Client: The target is an XRE family transcriptional regulator from Corynebacterium, possibly just one domain of it: MTVNEKRGGDSVSYAVKVKREQMNELRRLTRKNETEMAKTIGVSRGTYRRAMEGENVSAAFIAGASLGFQVPFDSLFYTVETATKQAA

The starting nanobody is: QVQLQESGGGLVQPGGSLRLSCAASGDISSFLYMGWYRQAPGHQRELVAVKIGGSITRYTESVKGRFTISRDNARKMVYLQMNSLKPEDTAVYYCNAFRSRNRYSEDDYEFYWGQGTQVTVSS

How does it sit?

Consultant: Every structure and binding change here is computed from modelled interfaces, not measured. Numbering is sequential along each chain. Binder Leu32 and Tyr33 in CDR1, with Ile52 and Ile56 in CDR2, cover a hydrophobic patch including target Leu26, Leu29, Phe69, Val71 and Leu76. CDR3 lies across a more polar surface around target Lys19, Arg20, Gln22 and Asp74.

Client: The first trial is Ser105Asn in CDR3, where serine grazes target Lys19 and Tyr78. Does it make the binder stickier?

Consultant: No, it is predicted to be about equally sticky. Asparagine stays just as peripheral, although binder Ser100 gains a backbone hydrogen bond with target Ser75. The start remains the parent sequence.

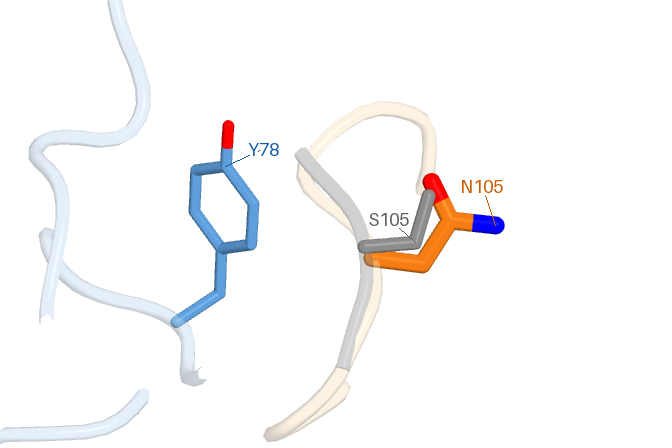
Ser105Asn beside target Tyr78, with the old side chain gray, the new one orange and target residues blue. Throughout, dashed lines are the polar contacts of just the one model drawn; the discussion ignores those that don't recur across predictions.

Client: Take Ser55His and Arg58His in CDR2 with Glu106Phe in CDR3. Ser55 and Arg58 hydrogen-bond to the target backbone at Gly68 and Leu29, and Glu106 forms a salt bridge with target Arg20. Where does this variant land?

Consultant: Far below the parent sequence in predicted binding. No reliable pose emerges, so losing the salt bridge is only a possible cause.

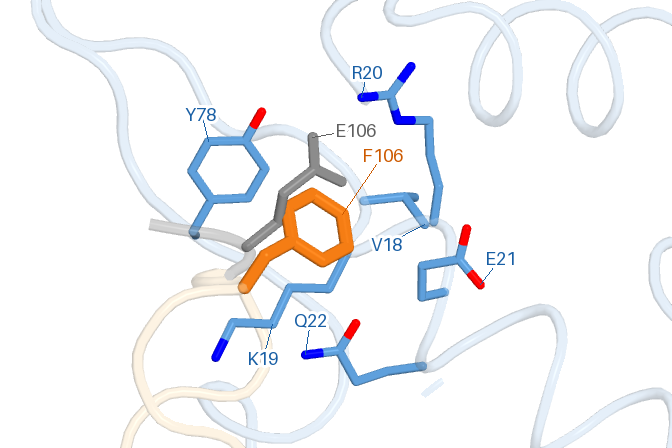
Glu106Phe laid onto the earlier design's pose, near target Lys19, Arg20 and Tyr78.

Client: What about Ser55Gly and Arg58Ser with Tyr109His? In CDR3, Tyr109 rests against target Glu21 and Gln22. Is this variant worse at binding?

Consultant: No, it is predicted to be better, and becomes the parent sequence. Gly55 only brushes target Gln70, and His109 hydrogen-bonds to target Glu21. Ser58 keeps the backbone bond while removing a positive charge beside target Arg31. Less repulsion may help, but this trial cannot apportion credit.

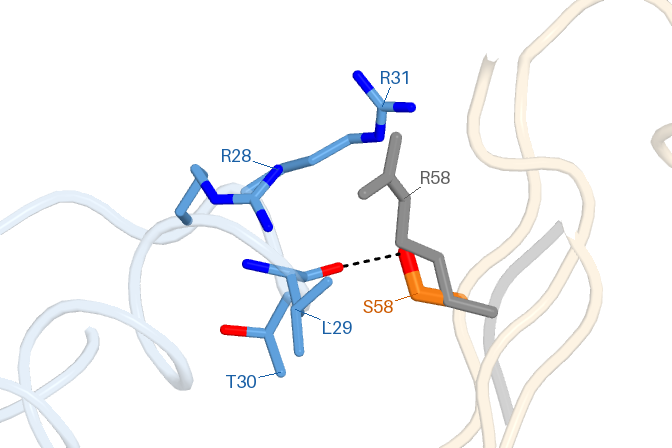
Arg58Ser near target Leu29 and Arg31.

Client: Gly53Phe, Gly55Leu and Ile56Thr all alter CDR2. The glycines skim the target around Gln70, while Ile56 leans on target Phe69. What is the expected affinity change?

Consultant: A large decrease. Phe53 and Leu55 reach target Pro72 and Gln70, but Thr56 has no stable partner. Binder Gly54 loses its backbone bond to target Gln70, and binder Leu32 loses packing. The added bulk may unseat the loop.

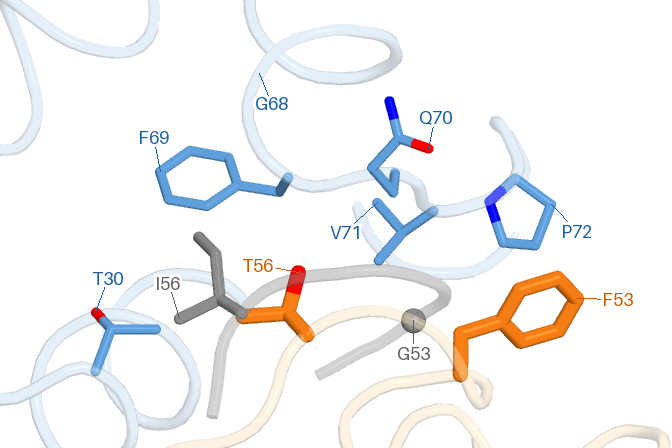
Gly53Phe and Ile56Thr near target Phe69, Gln70 and Pro72.

Client: Judge Gly55Ser alone, restoring serine where glycine brushes target Gln70. Does binding drop?

Consultant: Yes, predicted binding drops, even though serine hydrogen-bonds to that glutamine. Glycine may allow a backbone shape worth more than the bond, and it stays.

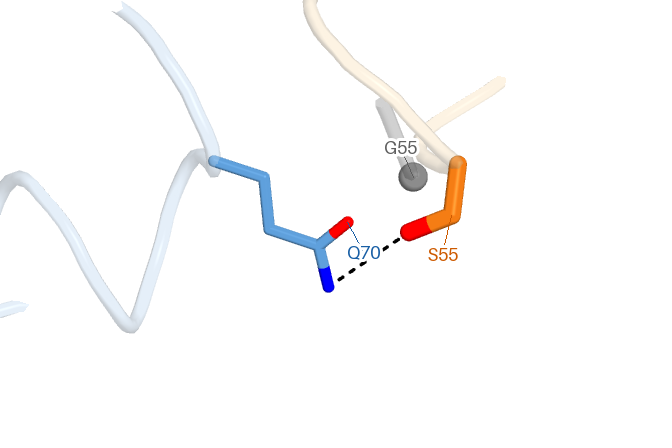
Gly55Ser beside target Gln70.

Client: Ser105Val replaces the serine grazing target Lys19 and Tyr78. Does it show enhanced affinity?

Consultant: No, modelled affinity is comparable. Valine makes the same glancing contacts, suggesting little depends on this side chain. The parent sequence is unchanged.

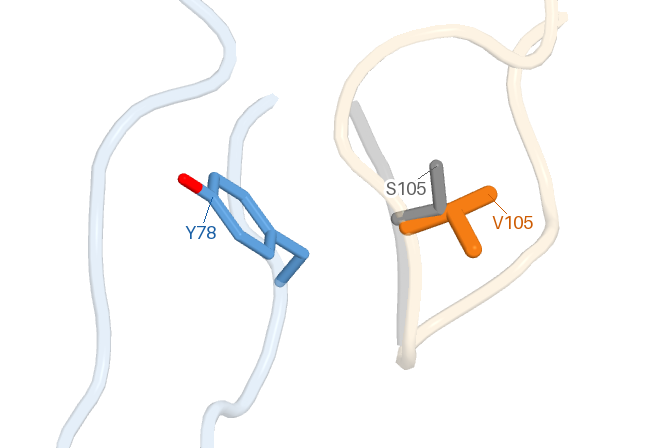
Ser105Val beside target Tyr78.

Client: Consider Tyr33Phe, Gly53Ala and Tyr59Phe. Tyr33 hydrogen-bonds to target Glu25 and lies against it and Leu29. Gly53 skims target Phe69 through Val71, and Tyr59 in CDR2 grazes target Arg31. Is the binder stickier?

Consultant: No, it is predicted to be far less sticky. Phe33 keeps the packing but lacks the hydroxyl for the bond. Ala53 still only skims, Phe59 gains a backbone bond to target Arg31, and binder Leu32 loses target Leu26 and Leu76. The missing hydroxyl or crowding from alanine could be responsible.

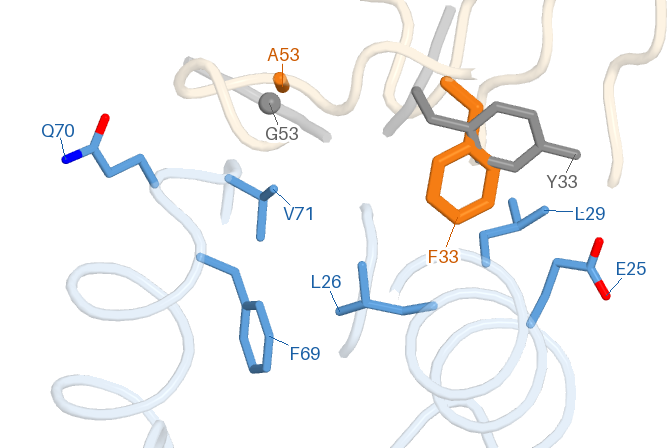
Tyr33Phe and Gly53Ala near target Glu25, Leu29 and Gln70.

Client: Another trial joins Leu32Phe with Arg103Ala and His109Phe in CDR3. Leu32 nestles among target Gln22, Leu26, Val71, Ser75 and Leu76. Arg103 forms a salt bridge with target Asp74, and His109 bonds to target Glu21. Where does it land?

Consultant: Far below the parent sequence in the predictions. Phe32 keeps most of the packing, Ala103 meets target Phe73 and retains a backbone bond with target Thr79, and Phe109 touches target Gln22. The salt bridge and histidine's bond are gone, which plausibly contributes.

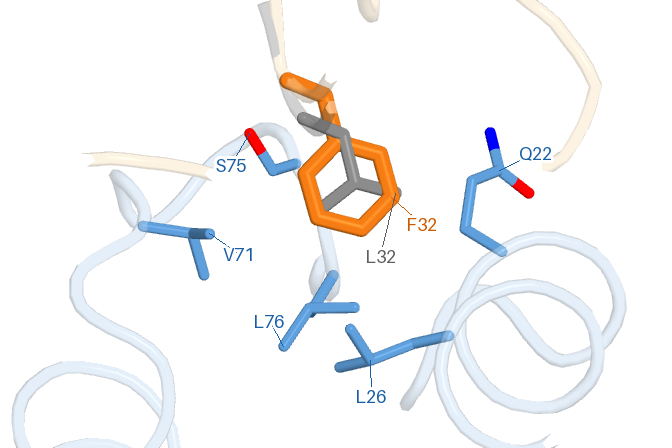
Leu32Phe among target Leu26, Val71 and Leu76.

Client: Tyr33Phe, Ser58Trp and Glu106Val replace residues that bond to target Glu25, Leu29 and Arg20, respectively. Is this variant worse at binding?

Consultant: Yes, it is predicted to be much worse, with no dependable pose. Lost polar bonds or tryptophan's bulk might explain it.

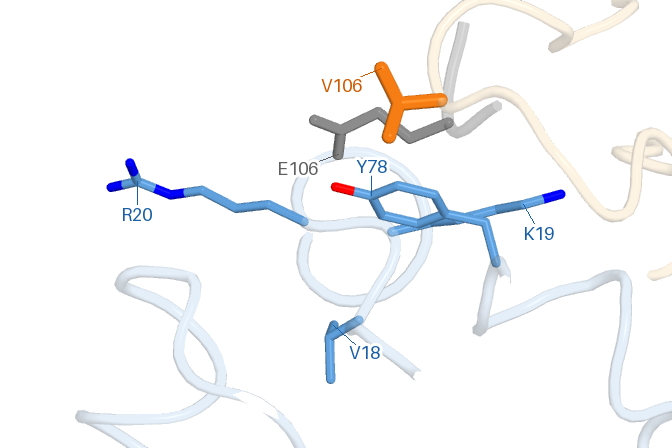
Glu106Val near target Lys19, Arg20 and Tyr78.

Client: Tyr104Glu changes a CDR3 residue resting on target Thr79. What affinity change is expected?

Consultant: A large decrease. The binder's placement becomes uncertain, so contacts offer no explanation. Perhaps this already acidic loop tolerates another negative charge poorly at this spot.

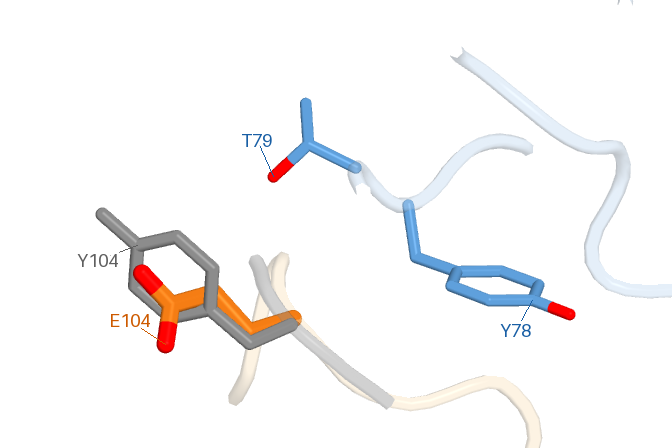
Tyr104Glu beside target Tyr78 and Thr79.

Client: Judge Leu32Val, Tyr33Phe and Asn102Tyr. Leu32 sits in the hydrophobic patch, Tyr33 bonds to target Glu25, and Asn102 in CDR3 bonds through its backbone to target Lys19. Does binding drop?

Consultant: Yes, computed binding drops. Tyr102 keeps the backbone bond. Val32 gains target Pro72 but loses Gln22, Leu26 and Leu76, while Phe33 gains target Leu26 but forfeits its hydrogen bond. Shorter reach and the missing hydroxyl are plausible costs.

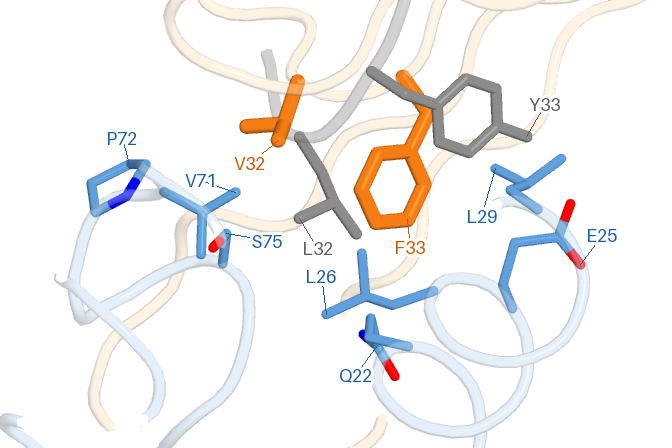
Leu32Val and Tyr33Phe near target Glu25, Leu26 and Val71.

Client: Take Tyr33Leu, Val50Ile and Ser105Ile. Tyr33 and CDR2's Val50 both touch target Leu29, while Ser105 grazes target Lys19 and Tyr78. Is affinity enhanced?

Consultant: No, predicted affinity is greatly diminished. Both isoleucines keep their predecessors' contacts, but Leu33 holds only target Leu29, losing Glu25. Binder Ile52 also loses target Leu29, and binder His109 its hydrogen bond. Suspicion again falls on removing Tyr33, though that replacement is not isolated.

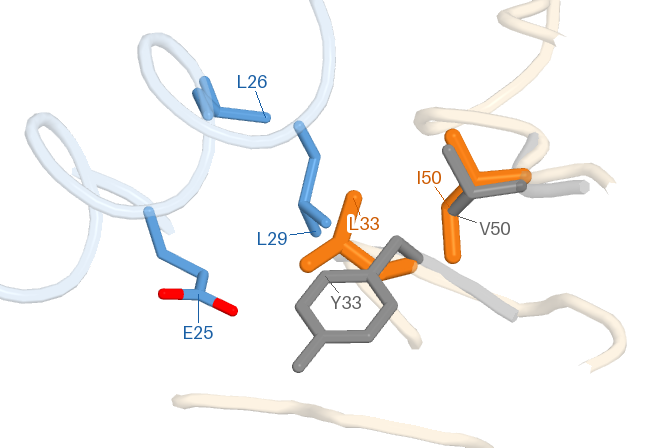
Tyr33Leu and Val50Ile near target Glu25, Leu26 and Leu29.

Client: Phe98Leu, Ser100Asp and Arg103Met all lie in CDR3. Phe98 touches target Gln22, Ser100 hydrogen-bonds to target Lys19 and Gln22, and Arg103 pairs with target Asp74. Do they make the binder stickier?

Consultant: No, far less sticky by prediction, and without a trustworthy pose. Removing the salt bridge while adding an acid may upset the loop's polar network.

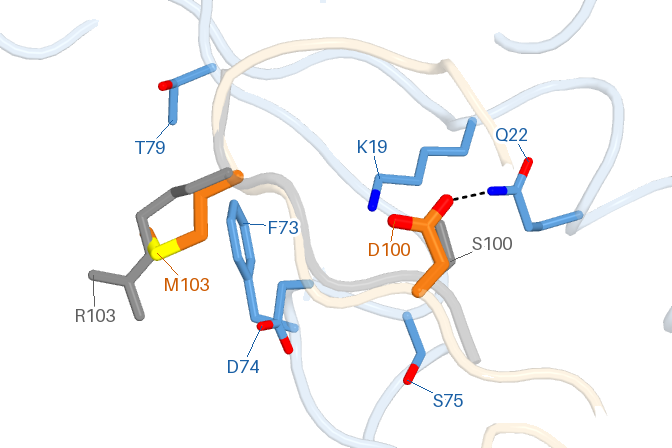
Arg103Met and Ser100Asp near target Lys19, Gln22 and Asp74.

Client: Ile56Glu puts a charge where isoleucine leans on target Phe69. Where does it land?

Consultant: Above the parent sequence in predicted binding, so it is carried forward. Glu56 lies against target Thr30 and forms a salt bridge with target Lys32. This position apparently borders the hydrophobic patch, within reach of a complementary charge.

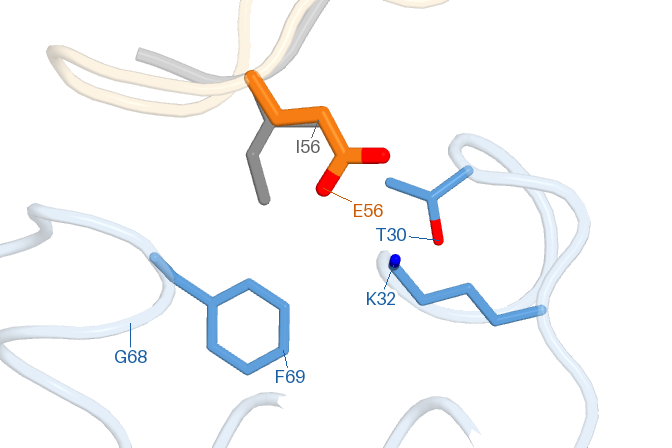
Ile56Glu near target Thr30, Lys32 and Phe69.

Client: Glu56Tyr then replaces that partner of target Thr30 and Lys32. Is this variant worse at binding?

Consultant: Yes, much worse in the model. Tyrosine returns to target Phe69 without the salt bridge, and binder Leu32 and Ile52 both lose some packing. The ring probably disturbs its neighbours as well as sacrificing the charge pair. Glu56 stays.

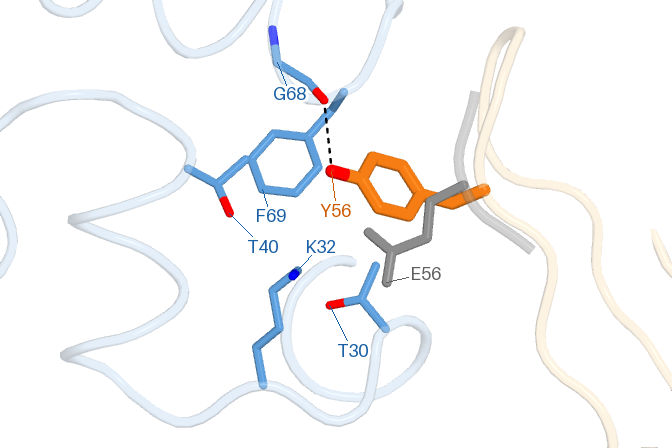
Glu56Tyr near target Thr30, Lys32 and Phe69.

Client: Consider Ile52Leu, Gly54Gln and Tyr104Ser. Ile52 contacts target Leu26, Leu29, Thr30 and Phe69, Gly54 shares a backbone bond with target Gln70, and Tyr104 rests on target Thr79. What is the expected affinity change?

Consultant: A decrease. Gln54 preserves the backbone bond, but Leu52 loses target Leu29 and Phe69, Ser104 makes only faint contact, and binder Leu32 loses some packing. Isoleucine's branching may fit the patch better, though the effects cannot be separated.

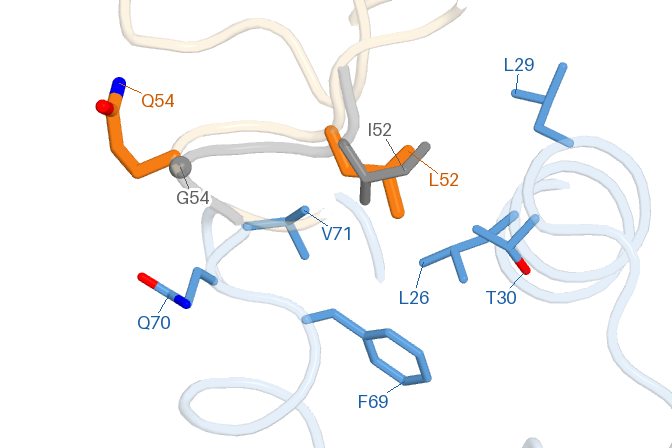
Ile52Leu and Gly54Gln near target Leu29, Phe69 and Gln70.

Client: Judge Leu32Tyr, Ile52Trp and Ser105Leu. Leu32 and Ile52 both press against target Leu26 in the patch, while Ser105 grazes target Tyr78. Does binding drop?

Consultant: Yes, predicted binding drops sharply. No convincing pose remains to inspect, but the large rings may overfill space suited to aliphatic side chains.

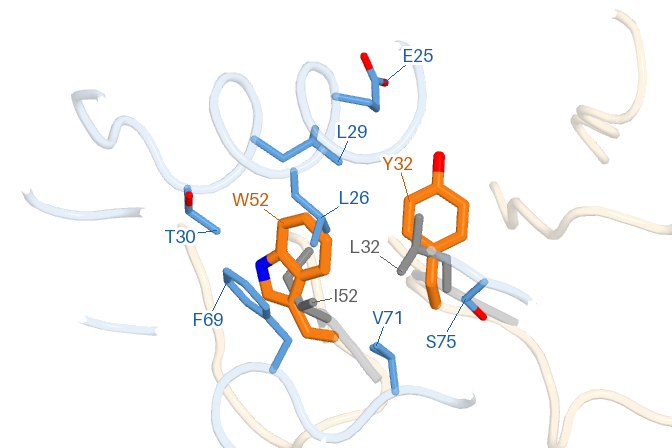
Leu32Tyr and Ile52Trp laid onto the earlier design's pose, near target Leu26, Leu29 and Phe69.

Client: Take Phe98Leu, Ser105Val and Phe111Asp in CDR3. Phe98 touches target Gln22, Ser105 grazes target Lys19 and Tyr78, and Phe111 has no lasting target contact. Is affinity enhanced?

Consultant: Yes, predicted affinity is enhanced, and these replacements are kept. Leu98 only brushes target Gln22, Val105 stays peripheral, and Asp111 finds no steady partner. Binder Ser100 gains packing on target Ser75, and binder Asp108 bonds to target Gln22 through its side chain instead of its backbone. Binder Glu106 loses its backbone bond to that glutamine, and binder Tyr104 its packing on target Thr79. These mixed shifts do not explain the gain.

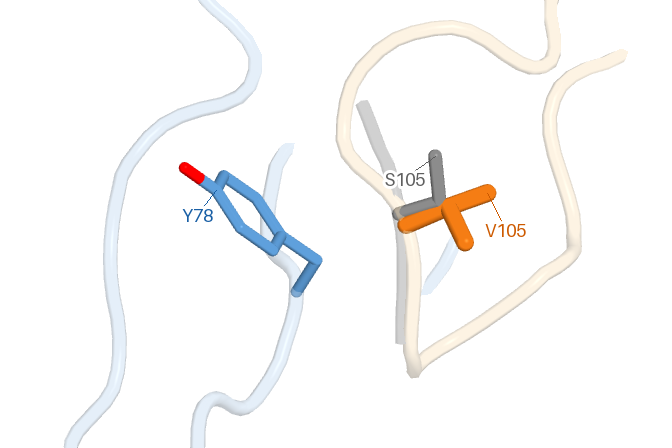
Ser105Val beside target Tyr78.

Client: Which design is best overall?

Consultant: That one, carrying Ser55Gly, Ile56Glu, Arg58Ser, Phe98Leu, Ser105Val, Tyr109His and Phe111Asp. It has a confidently modelled interface and is predicted to bind far better than the start: QVQLQESGGGLVQPGGSLRLSCAASGDISSFLYMGWYRQAPGHQRELVAVKIGGGETSYTESVKGRFTISRDNARKMVYLQMNSLKPEDTAVYYCNALRSRNRYVEDDHEDYWGQGTQVTVSS

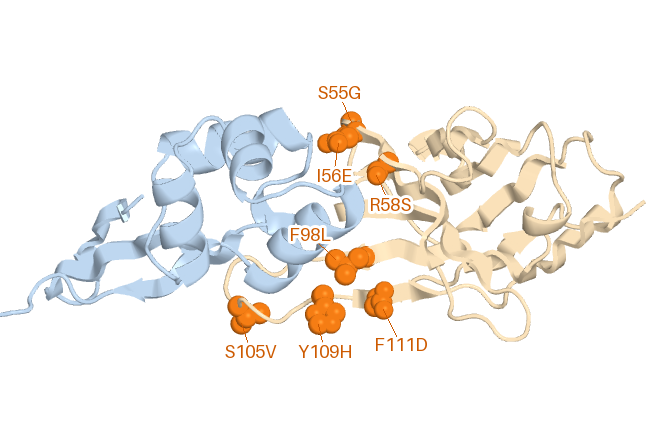
The whole final complex, with the target pale blue, the binder pale orange and side chains that differ from the start as orange spheres.

Client: What does this target want from a binder?

Consultant: The predictions favor a closely fitted hydrophobic centre with matched charges around it. On the binder, that means aliphatic Leu32 and Ile52 over the patch, and Tyr33 offering its hydroxyl to target Glu25. In CDR3, they favor keeping Ser100 small and polar, with Arg103, Glu106 and Asp108 pairing with target Asp74, Arg20 and Lys19. These preferences rest on contacts and combined replacements.

Single replacements give firmer support for glycine at binder position 55 and for glutamate at 56, facing target Lys32. Serine at binder position 58 plausibly avoids repelling target Arg31, while position 105 accepts serine, asparagine or valine.

The predictions disfavor tyrosine at binder position 56 and glutamate at 104, along with combinations that put rings at 32, 52 or 53, remove Tyr33, or break CDR3's salt bridges.